# Tuning a minibinder against a transposase helix-turn-helix protein

The target is a Flavobacteriaceae protein containing a transposase IS30-like helix-turn-helix domain, and the binder is a 73-residue miniprotein with four helices.

Target sequence: MVRKKNRRLTLKERVQIETLLQQNKTKAYIAKTLNRSRSTITREVNKWVQSHKDTYAAELANWNAKDNDLNKRNTDKISIHKKLRMYVFKGLLSQWTPKQIAGKIKLEYPNDPIMSISHESIYRYIYTKSQASLNKNSSNY

Starting design: MTQGERLYWEFRRLLARDPPRAFERYKERLRREMEADDPGVDPNDEDALDDFLESLLVDIYQRHPELFRRLRQ

Predicted starting complex, target first:
């Protein structure tokens, strides 16, 4: 049996994993559908679920695979600075994308080093707070 | 409809009516909601409002992650 892929999973493949899991397909079925080893699929899904105590989320898993340790520091910036946080909240409620929020902050506050943030940090901030909220609600894992 | 979904639509209505003041008026609405949920809270406590708004956004994100557009590689 020849596997065609020795590379990291792509975003497209992660979206397929997410969709097939939502359809209650087995990991063996998913591996066959993607022409990937079962161990590759099992490792990806189990690592994500164990690390985050949540269902598999393709876009976030792809982002974590491209992980930058500096995103943690930028997420802390939103937690620390109320003016930045309120702007981010206003933008999210306004249906602005994280990229739009980051761009609009730069236009409105071009000379304020506190009022700057990457779009990745905005998305990770909300995701991290979402996971922390789920953990508190379960009280145990 | 959850509290988060109902309050999200309230912001959309305020934004359509008075865009420059929508967020400030929305915060006034949130103070009333916060006080209704917990009568012991000071509705003018800005830290309590901050926490309430964060919780609201987290609830919306958990139910409707598509509203927070995904990142591209």
């Amino acid at each position: 049996m020849v596997r065609k892929k020795n590379r990291r999973l792509t975003l497209k493949e992660r979206v397929q994993i997410e969709t097939l899991l939502q359809q209650n397909k087995t990991k063996a079925y998913i591996a066959k559908t993607l022409n990937r080893s079962r161990s590759t699929i099992t490792r990806e899904v189990n690592k994500w679920v164990q690390s985050h105590k949540d269902t598999y989320a393709a876009e976030l898993a792809n982002w974590n695979a491209k992980d930058n340790d500096l995103n943690k520091r930028n997420t802390d910036k939103i937690s620390i600075h109320k003016k930045l946080r309120m702007y981010v909240f206003k933008g999210l409620l306004s249906q602005w994308t994280p990229k739009q929020i980051a761009g609009k902050i730069k236009l409105e506050y071009p000379n304020d080093p506190i009022m700057s943030i990457s779009h990745e940090s905005i998305y990770r901030y909300i995701y991290t707070k979402s996971q922390a909220s789920l953990n508190k609600n379960s009280s145990n894992y | 409809m959850t509290q988060g979904e109902r309050l999200y639509w309230e912001f959309r209505r305020l934004l359509a009516r008075d865009p420059p003041r929508a967020f400030e008026r929305y915060k006034e609405r949130l103070r009333r909601e916060m006080e209704a949920d917990d009568p012991g809270v000071d509705p003018n406590d800005e830290d309590a409002l901050d926490d309430f708004l964060e919780s609201l956004l987290v609830d919306i994100y958990q139910r409707h992650p598509e509203l927070f557009r995904r990142l591209r590689q």

Every structure and binding effect here, however plausible, is computed rather than measured.

The binder's third helix supplies much of the interface. Its Leu53 and Leu57 rest against target Phe89, while Asp47, Asp50 and Glu54 form salt bridges with target Lys82, Arg85 and Lys129, respectively. The first two helices cover the target from Lys90 to Gln95, and the fourth meets target Leu92 and Tyr123. Each round makes a mutation in the parent, meaning the best design so far.

## Round 1: Asparagine in place of Asp47

Once asparagine replaces Asp47, predicted affinity is essentially unchanged. The helix 3 aspartate pairs with target Lys82, whereas the similarly sized, neutral amide only grazes it. That salt bridge seems dispensable, and the parent stays.

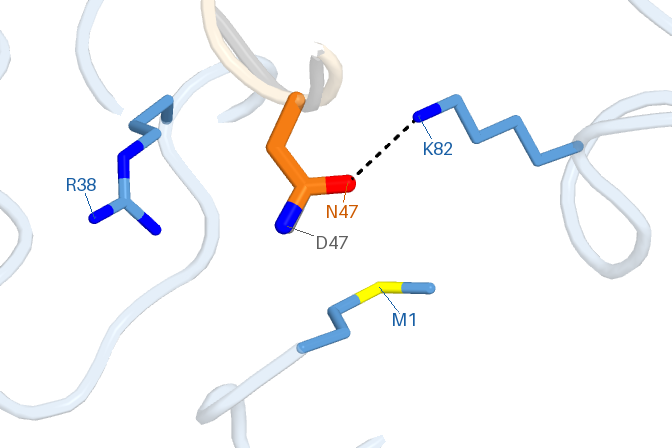
Asparagine (orange) in place of binder Asp47 (gray, overlaid), with target Met1, Arg38 and Lys82 in blue. Each close-up shows one of several predicted models, with close polar atoms joined by dashes; a bond that most other predictions lack is treated as absent in the text.

## Round 2: Methionine in place of Tyr61

With methionine in place of Tyr61, we'd expect binding on par with the parent's. This helix 3 position loses its hydrogen bond to target Tyr123 and its contacts with Tyr127 and Ser130, but still touches target Ile126. That hydrophobic contact may be enough. The parent keeps tyrosine.

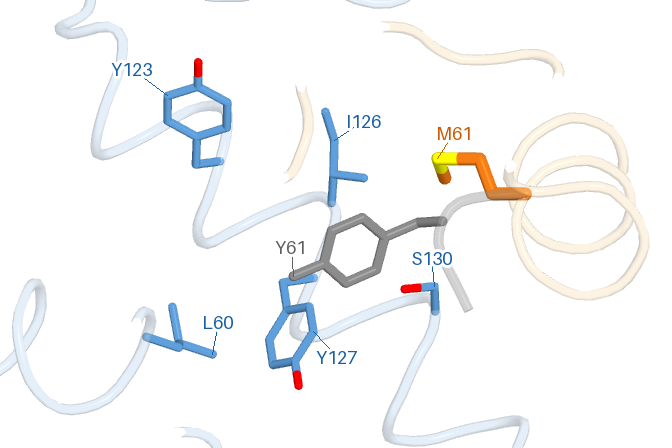
Methionine in place of binder Tyr61, near target Tyr123, Ile126, Tyr127 and Ser130.

## Round 3: Valine in place of Arg69

Valine in place of Arg69 is likely a wash. Neither side chain makes lasting contact with the target from this spot on helix 4, which may be why such different chemistry matters so little. Arginine stays.

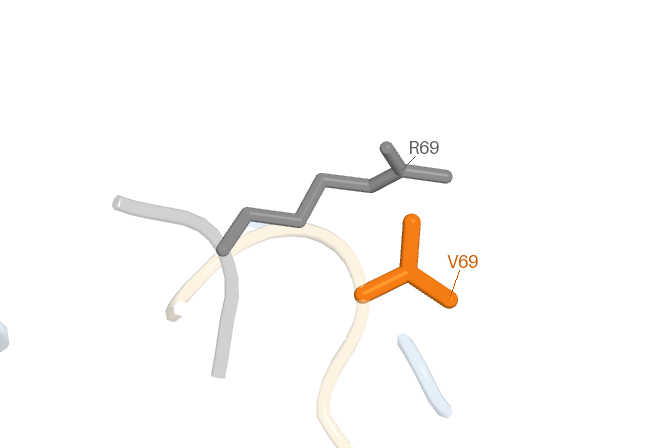
Valine in place of binder Arg69, overlaid, with no target residue close enough to show.

## Round 4: Phenylalanine in place of Leu53

When phenylalanine takes the place of Leu53, predicted binding declines. The helix 3 leucine lies against target Phe89, and the variant cannot be placed reliably on the target. A rigid aromatic ring may be too bulky here, so the mutation is dropped.

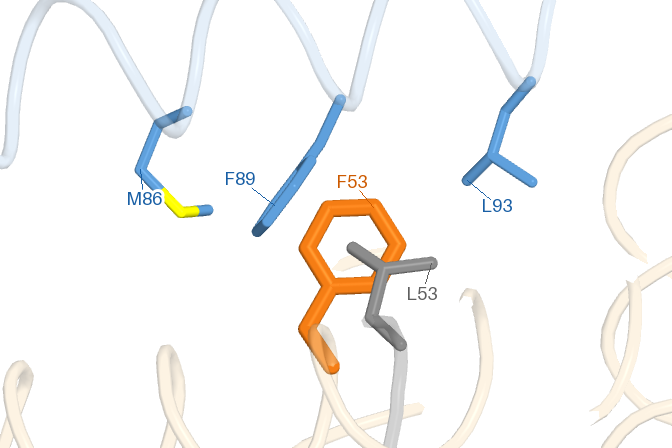
Phenylalanine in place of binder Leu53, with target Met86, Phe89 and Leu93.

## Round 5: Glutamine in place of Phe23

The variant with glutamine in place of Phe23 is modelled as a weaker binder. The parent's ring reaches from helix 2 to target Lys90, probably meeting the lysine's hydrocarbon stem. A polar amide may suit that surface less well, though the variant's position is too uncertain to tell. Phenylalanine stays.

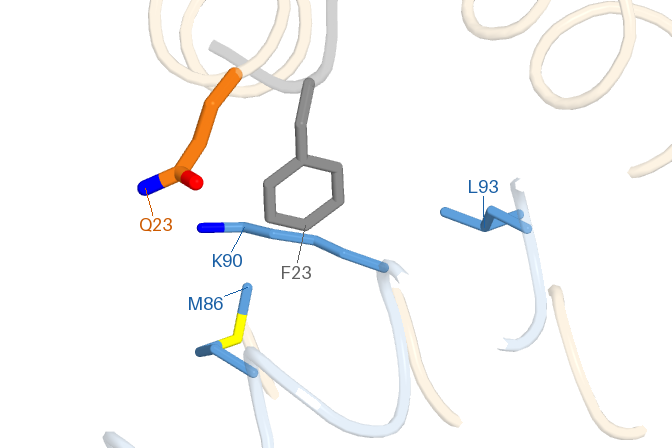
Glutamine in place of binder Phe23, with target Met86, Lys90 and Leu93.

## Round 6: Isoleucine in place of Leu67

Once isoleucine stands in for Leu67, computed affinity is about the same. The helix 4 leucine only brushes target Gln95, and isoleucine has no stable partner there. Little seems to depend on this peripheral contact, and the parent is unchanged.

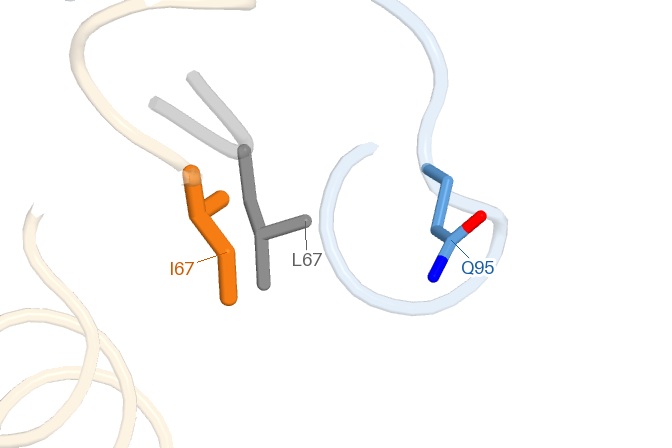
Isoleucine in place of binder Leu67, with target Gln95.

## Round 7: Isoleucine in place of Leu53

Isoleucine in place of Leu53 is likely a large improvement. It keeps helix 3 against target Phe89 and also reaches Met86. Elsewhere, binder Leu57, Phe68 and Leu71 pick up target Leu92, Tyr127 and Ile126, respectively, while binder Tyr61 lets go of target Tyr127 and Ser130.

Unlike phenylalanine, isoleucine keeps leucine's volume, and its branch nearer the backbone may help the hydrophobic surfaces settle together. This variant becomes the parent.

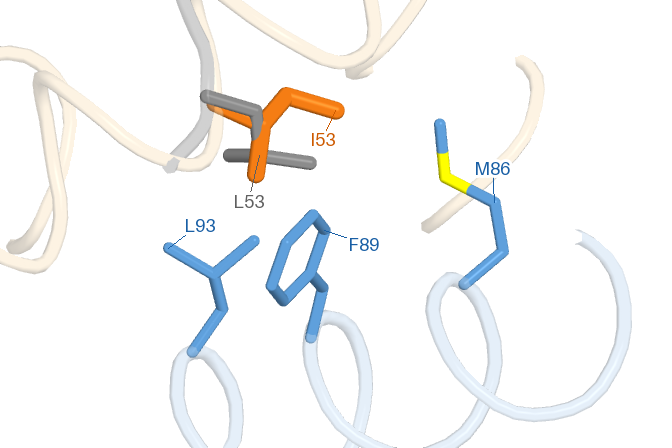
Isoleucine in place of binder Leu53, with target Met86, Phe89 and Leu93.

## Round 8: Aspartate in place of Arg72

For aspartate in place of Arg72, we'd expect much weaker binding than the parent's. Both side chains touch target Tyr123 from helix 4, but binder Phe68 and Leu71 lose their new contacts with target Tyr127 and Ile126. The short, acidic residue may unsettle how this helix sits. Arginine stays.

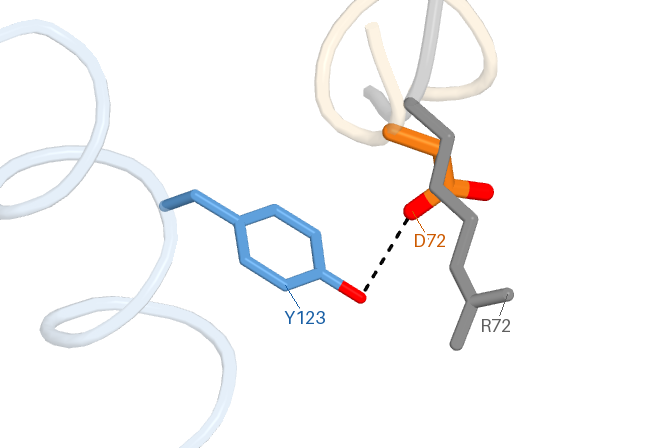
Aspartate in place of binder Arg72, overlaid, with target Tyr123.

## Round 9: Aspartate in place of Glu54

When aspartate is introduced in place of Glu54, modelled binding falls sharply. From helix 3, glutamate lies against target Phe89, hydrogen-bonds to Tyr125 and forms a salt bridge with Lys129. The variant has no dependable binding geometry. Aspartate keeps the charge but is one carbon shorter, so reach probably matters, and glutamate is retained.

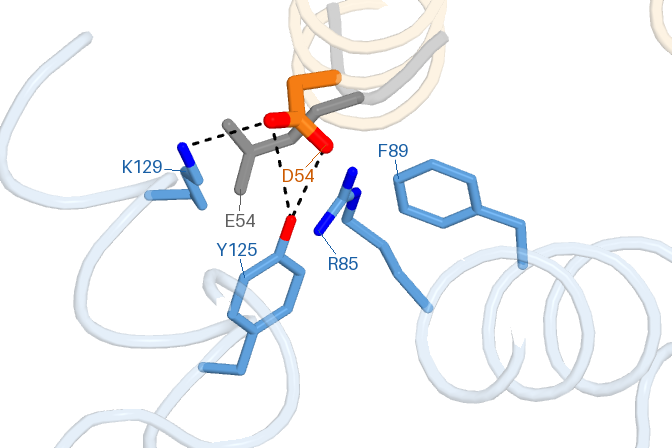
Aspartate in place of binder Glu54, with target Arg85, Phe89, Tyr125 and Lys129.

## Round 10: Asparagine in place of Val58

The variant with asparagine in place of Val58 is predicted to be a badly compromised binder. Valine sits on helix 3 against target Lys129, while the variant's contacts are uncertain. Asparagine is polar and a poor helix former, and either trait could be responsible. The mutation is set aside.

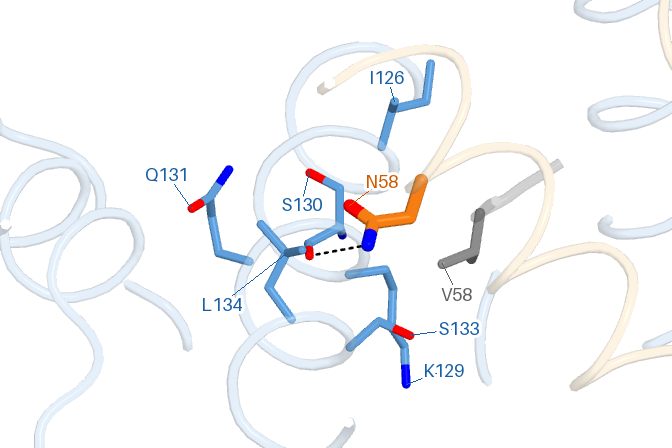
Asparagine in place of binder Val58, with target residues including Ile126, Lys129 and Ser130.

## Round 11: Tryptophan in place of Arg70

Once tryptophan replaces Arg70, expected affinity is far lower. The helix 4 arginine skims target Gln95, Thr97 and Pro98, whereas tryptophan presses against these and Leu92. Binder Phe68 does lose target Tyr127, but the contacts don't readily explain so large a drop. Arginine remains.

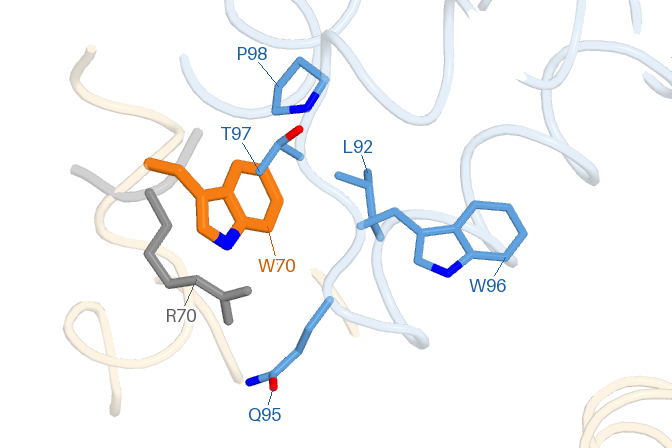
Tryptophan in place of binder Arg70, with target Leu92, Gln95, Trp96, Thr97 and Pro98.

## Round 12: Tryptophan in place of Leu57

With tryptophan in place of Leu57, we'd expect binding far weaker than the parent's. This helix 3 leucine nestles among target Phe89, Leu92 and Leu93. No convincing arrangement emerges for the variant, plausibly because the hydrophobic patch has no room for a double ring. Leucine stays.

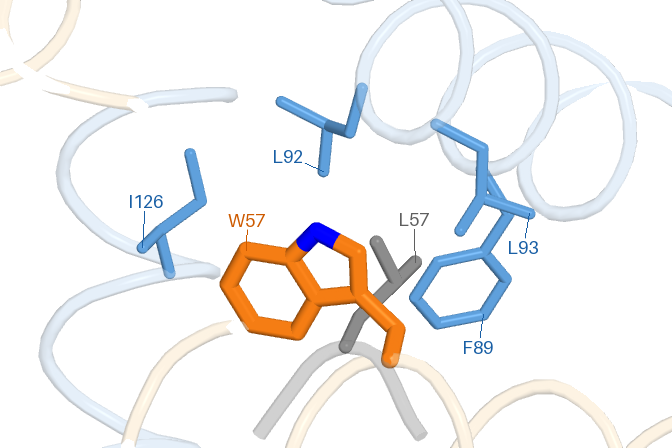
Tryptophan in place of binder Leu57, with target Phe89, Leu92, Leu93 and Ile126.

## Round 13: Tyrosine in place of Asp47

Tyrosine in place of Asp47 is likely a major setback. It removes the helix 3 charge that pairs with target Lys82, and leaves the binder's placement unresolved. Since neutral asparagine is tolerated in the earlier parent, tyrosine's bulk or shape is a likelier cause than the lost charge. Aspartate is kept.

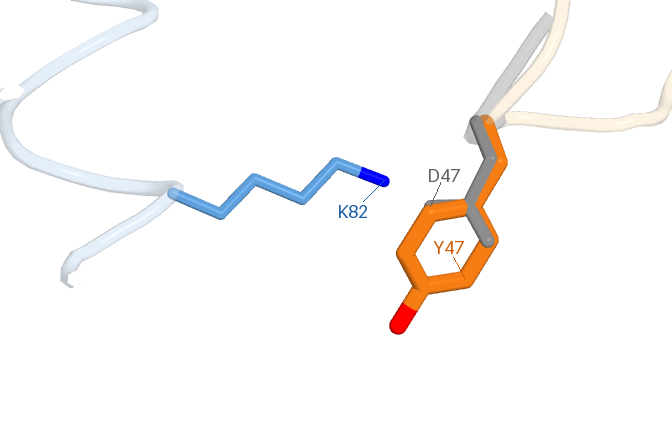
Tyrosine in place of binder Asp47, overlaid on the parent's pose, with target Lys82.

## Round 14: Glutamine in place of Arg12

When glutamine takes the place of Arg12, predicted binding improves. In the parent, this helix 1 arginine makes only glancing contact with target Gln95. Glutamine hydrogen-bonds to both Gln95 and the backbone of target Leu93, suggesting that its shorter side chain puts a polar group at a more useful distance. Although binder Leu71 loses target Ile126, the variant becomes the parent, carrying Gln12 alongside Ile53.

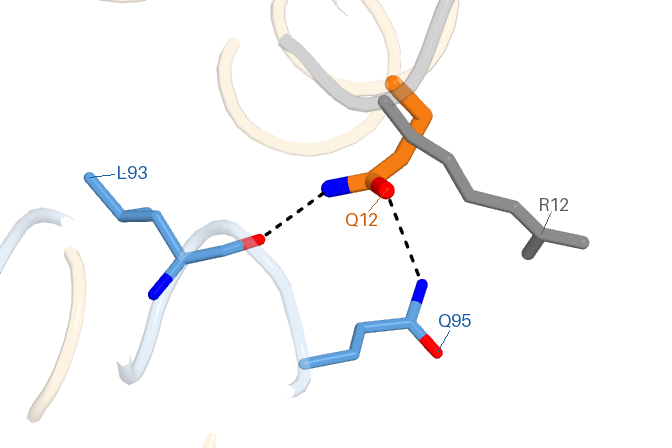
Glutamine in place of binder Arg12, overlaid, with target Leu93 and Gln95.

## Round 15: Tryptophan in place of Val58

The variant with tryptophan in place of Val58 is modelled as a poorer binder. The ring extends from helix 3 to target Tyr125 and Ile126, as well as valine's partner Lys129, but the binder shifts. Its Gln12 and Glu54 lose their hydrogen bonds to target Gln95 and Tyr125, respectively, and its Tyr26 leaves target Leu93. Accommodating the ring apparently costs more than it returns, so valine stays.

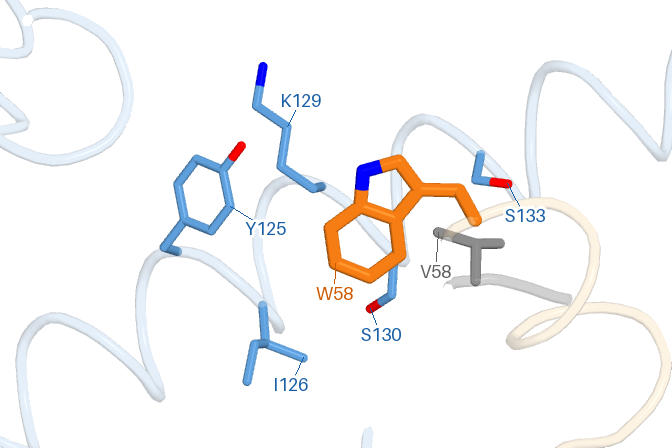
Tryptophan in place of binder Val58, with target Tyr125, Ile126, Lys129, Ser130 and Ser133.

## Round 16: Leucine in place of Asp50

Once leucine replaces Asp50, predicted affinity is much higher. This helix 3 position trades a salt bridge with target Arg85 for packing against Lys82, Arg85, Met86 and Phe89, and binder Asp51 takes over the bridge. Binder Lys27 and Leu49 now touch target Met86, while binder Ile53 releases it.

Leucine probably covers a greasy surface that includes the stems of the basic residues, with the neighboring acid still answering the charge. The mutation is kept.

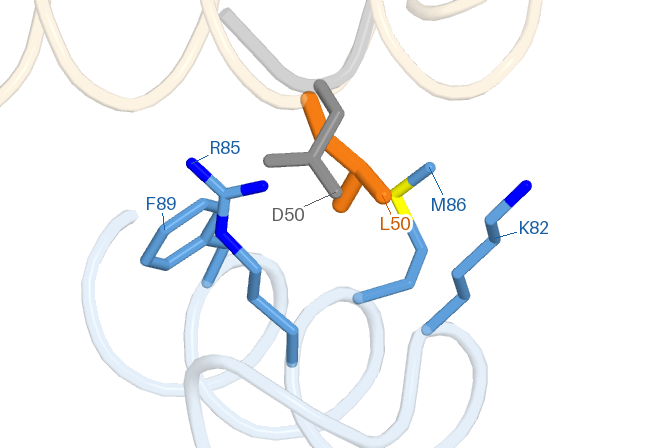
Leucine in place of binder Asp50, with target Lys82, Arg85, Met86 and Phe89.

## The resulting design

The best design combines glutamine in place of Arg12, leucine in place of Asp50 and isoleucine in place of Leu53. It is predicted to bind far better than the start, with a confidently modelled interface.

Final sequence: MTQGERLYWEFQRLLARDPPRAFERYKERLRREMEADDPGVDPNDEDALLDFIESLLVDIYQRHPELFRRLRQ

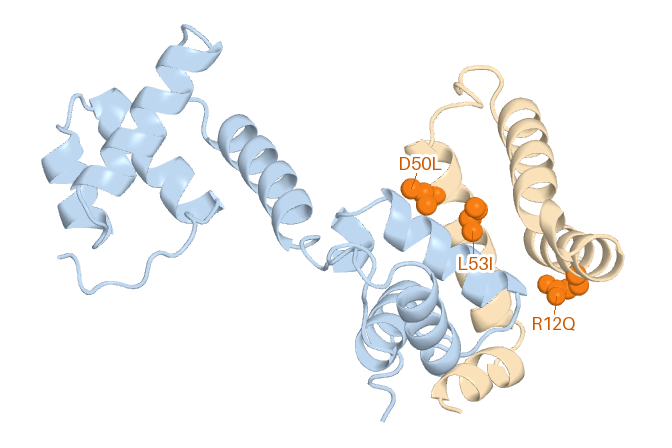
The final complex, with the target pale blue, the binder pale orange and the mutated side chains as orange spheres.

## What this target wants from a binder

The predictions favor medium-sized aliphatic side chains on helix 3, facing the target patch of Met86, Phe89, Leu92 and Leu93. Binder Leu50, Ile53 and Leu57 fill that role, with Phe23 covering target Met86 and Lys90 and a compact Val58 beside target Lys129.

Around this core, they favor polar groups with suitable reach. Binder Glu54 engages target Arg85, Tyr125 and Lys129, binder Asp51 pairs with target Arg85, and binder Gln12 hydrogen-bonds to target Gln95 and the Leu93 backbone. On helix 4, Phe68, Leu71 and Arg72 gather around target Tyr123. Binder positions 61, 67 and 69 tolerate the mutations tried.

The predictions argue against bulky aromatics at binder positions 47, 53, 57, 58 and 70, polar amides at 23 and 58, and aspartate at 54 or 72. Overall, they favor side chains that fit the available space while leaving the neighboring hydrogen bonds and packing largely intact.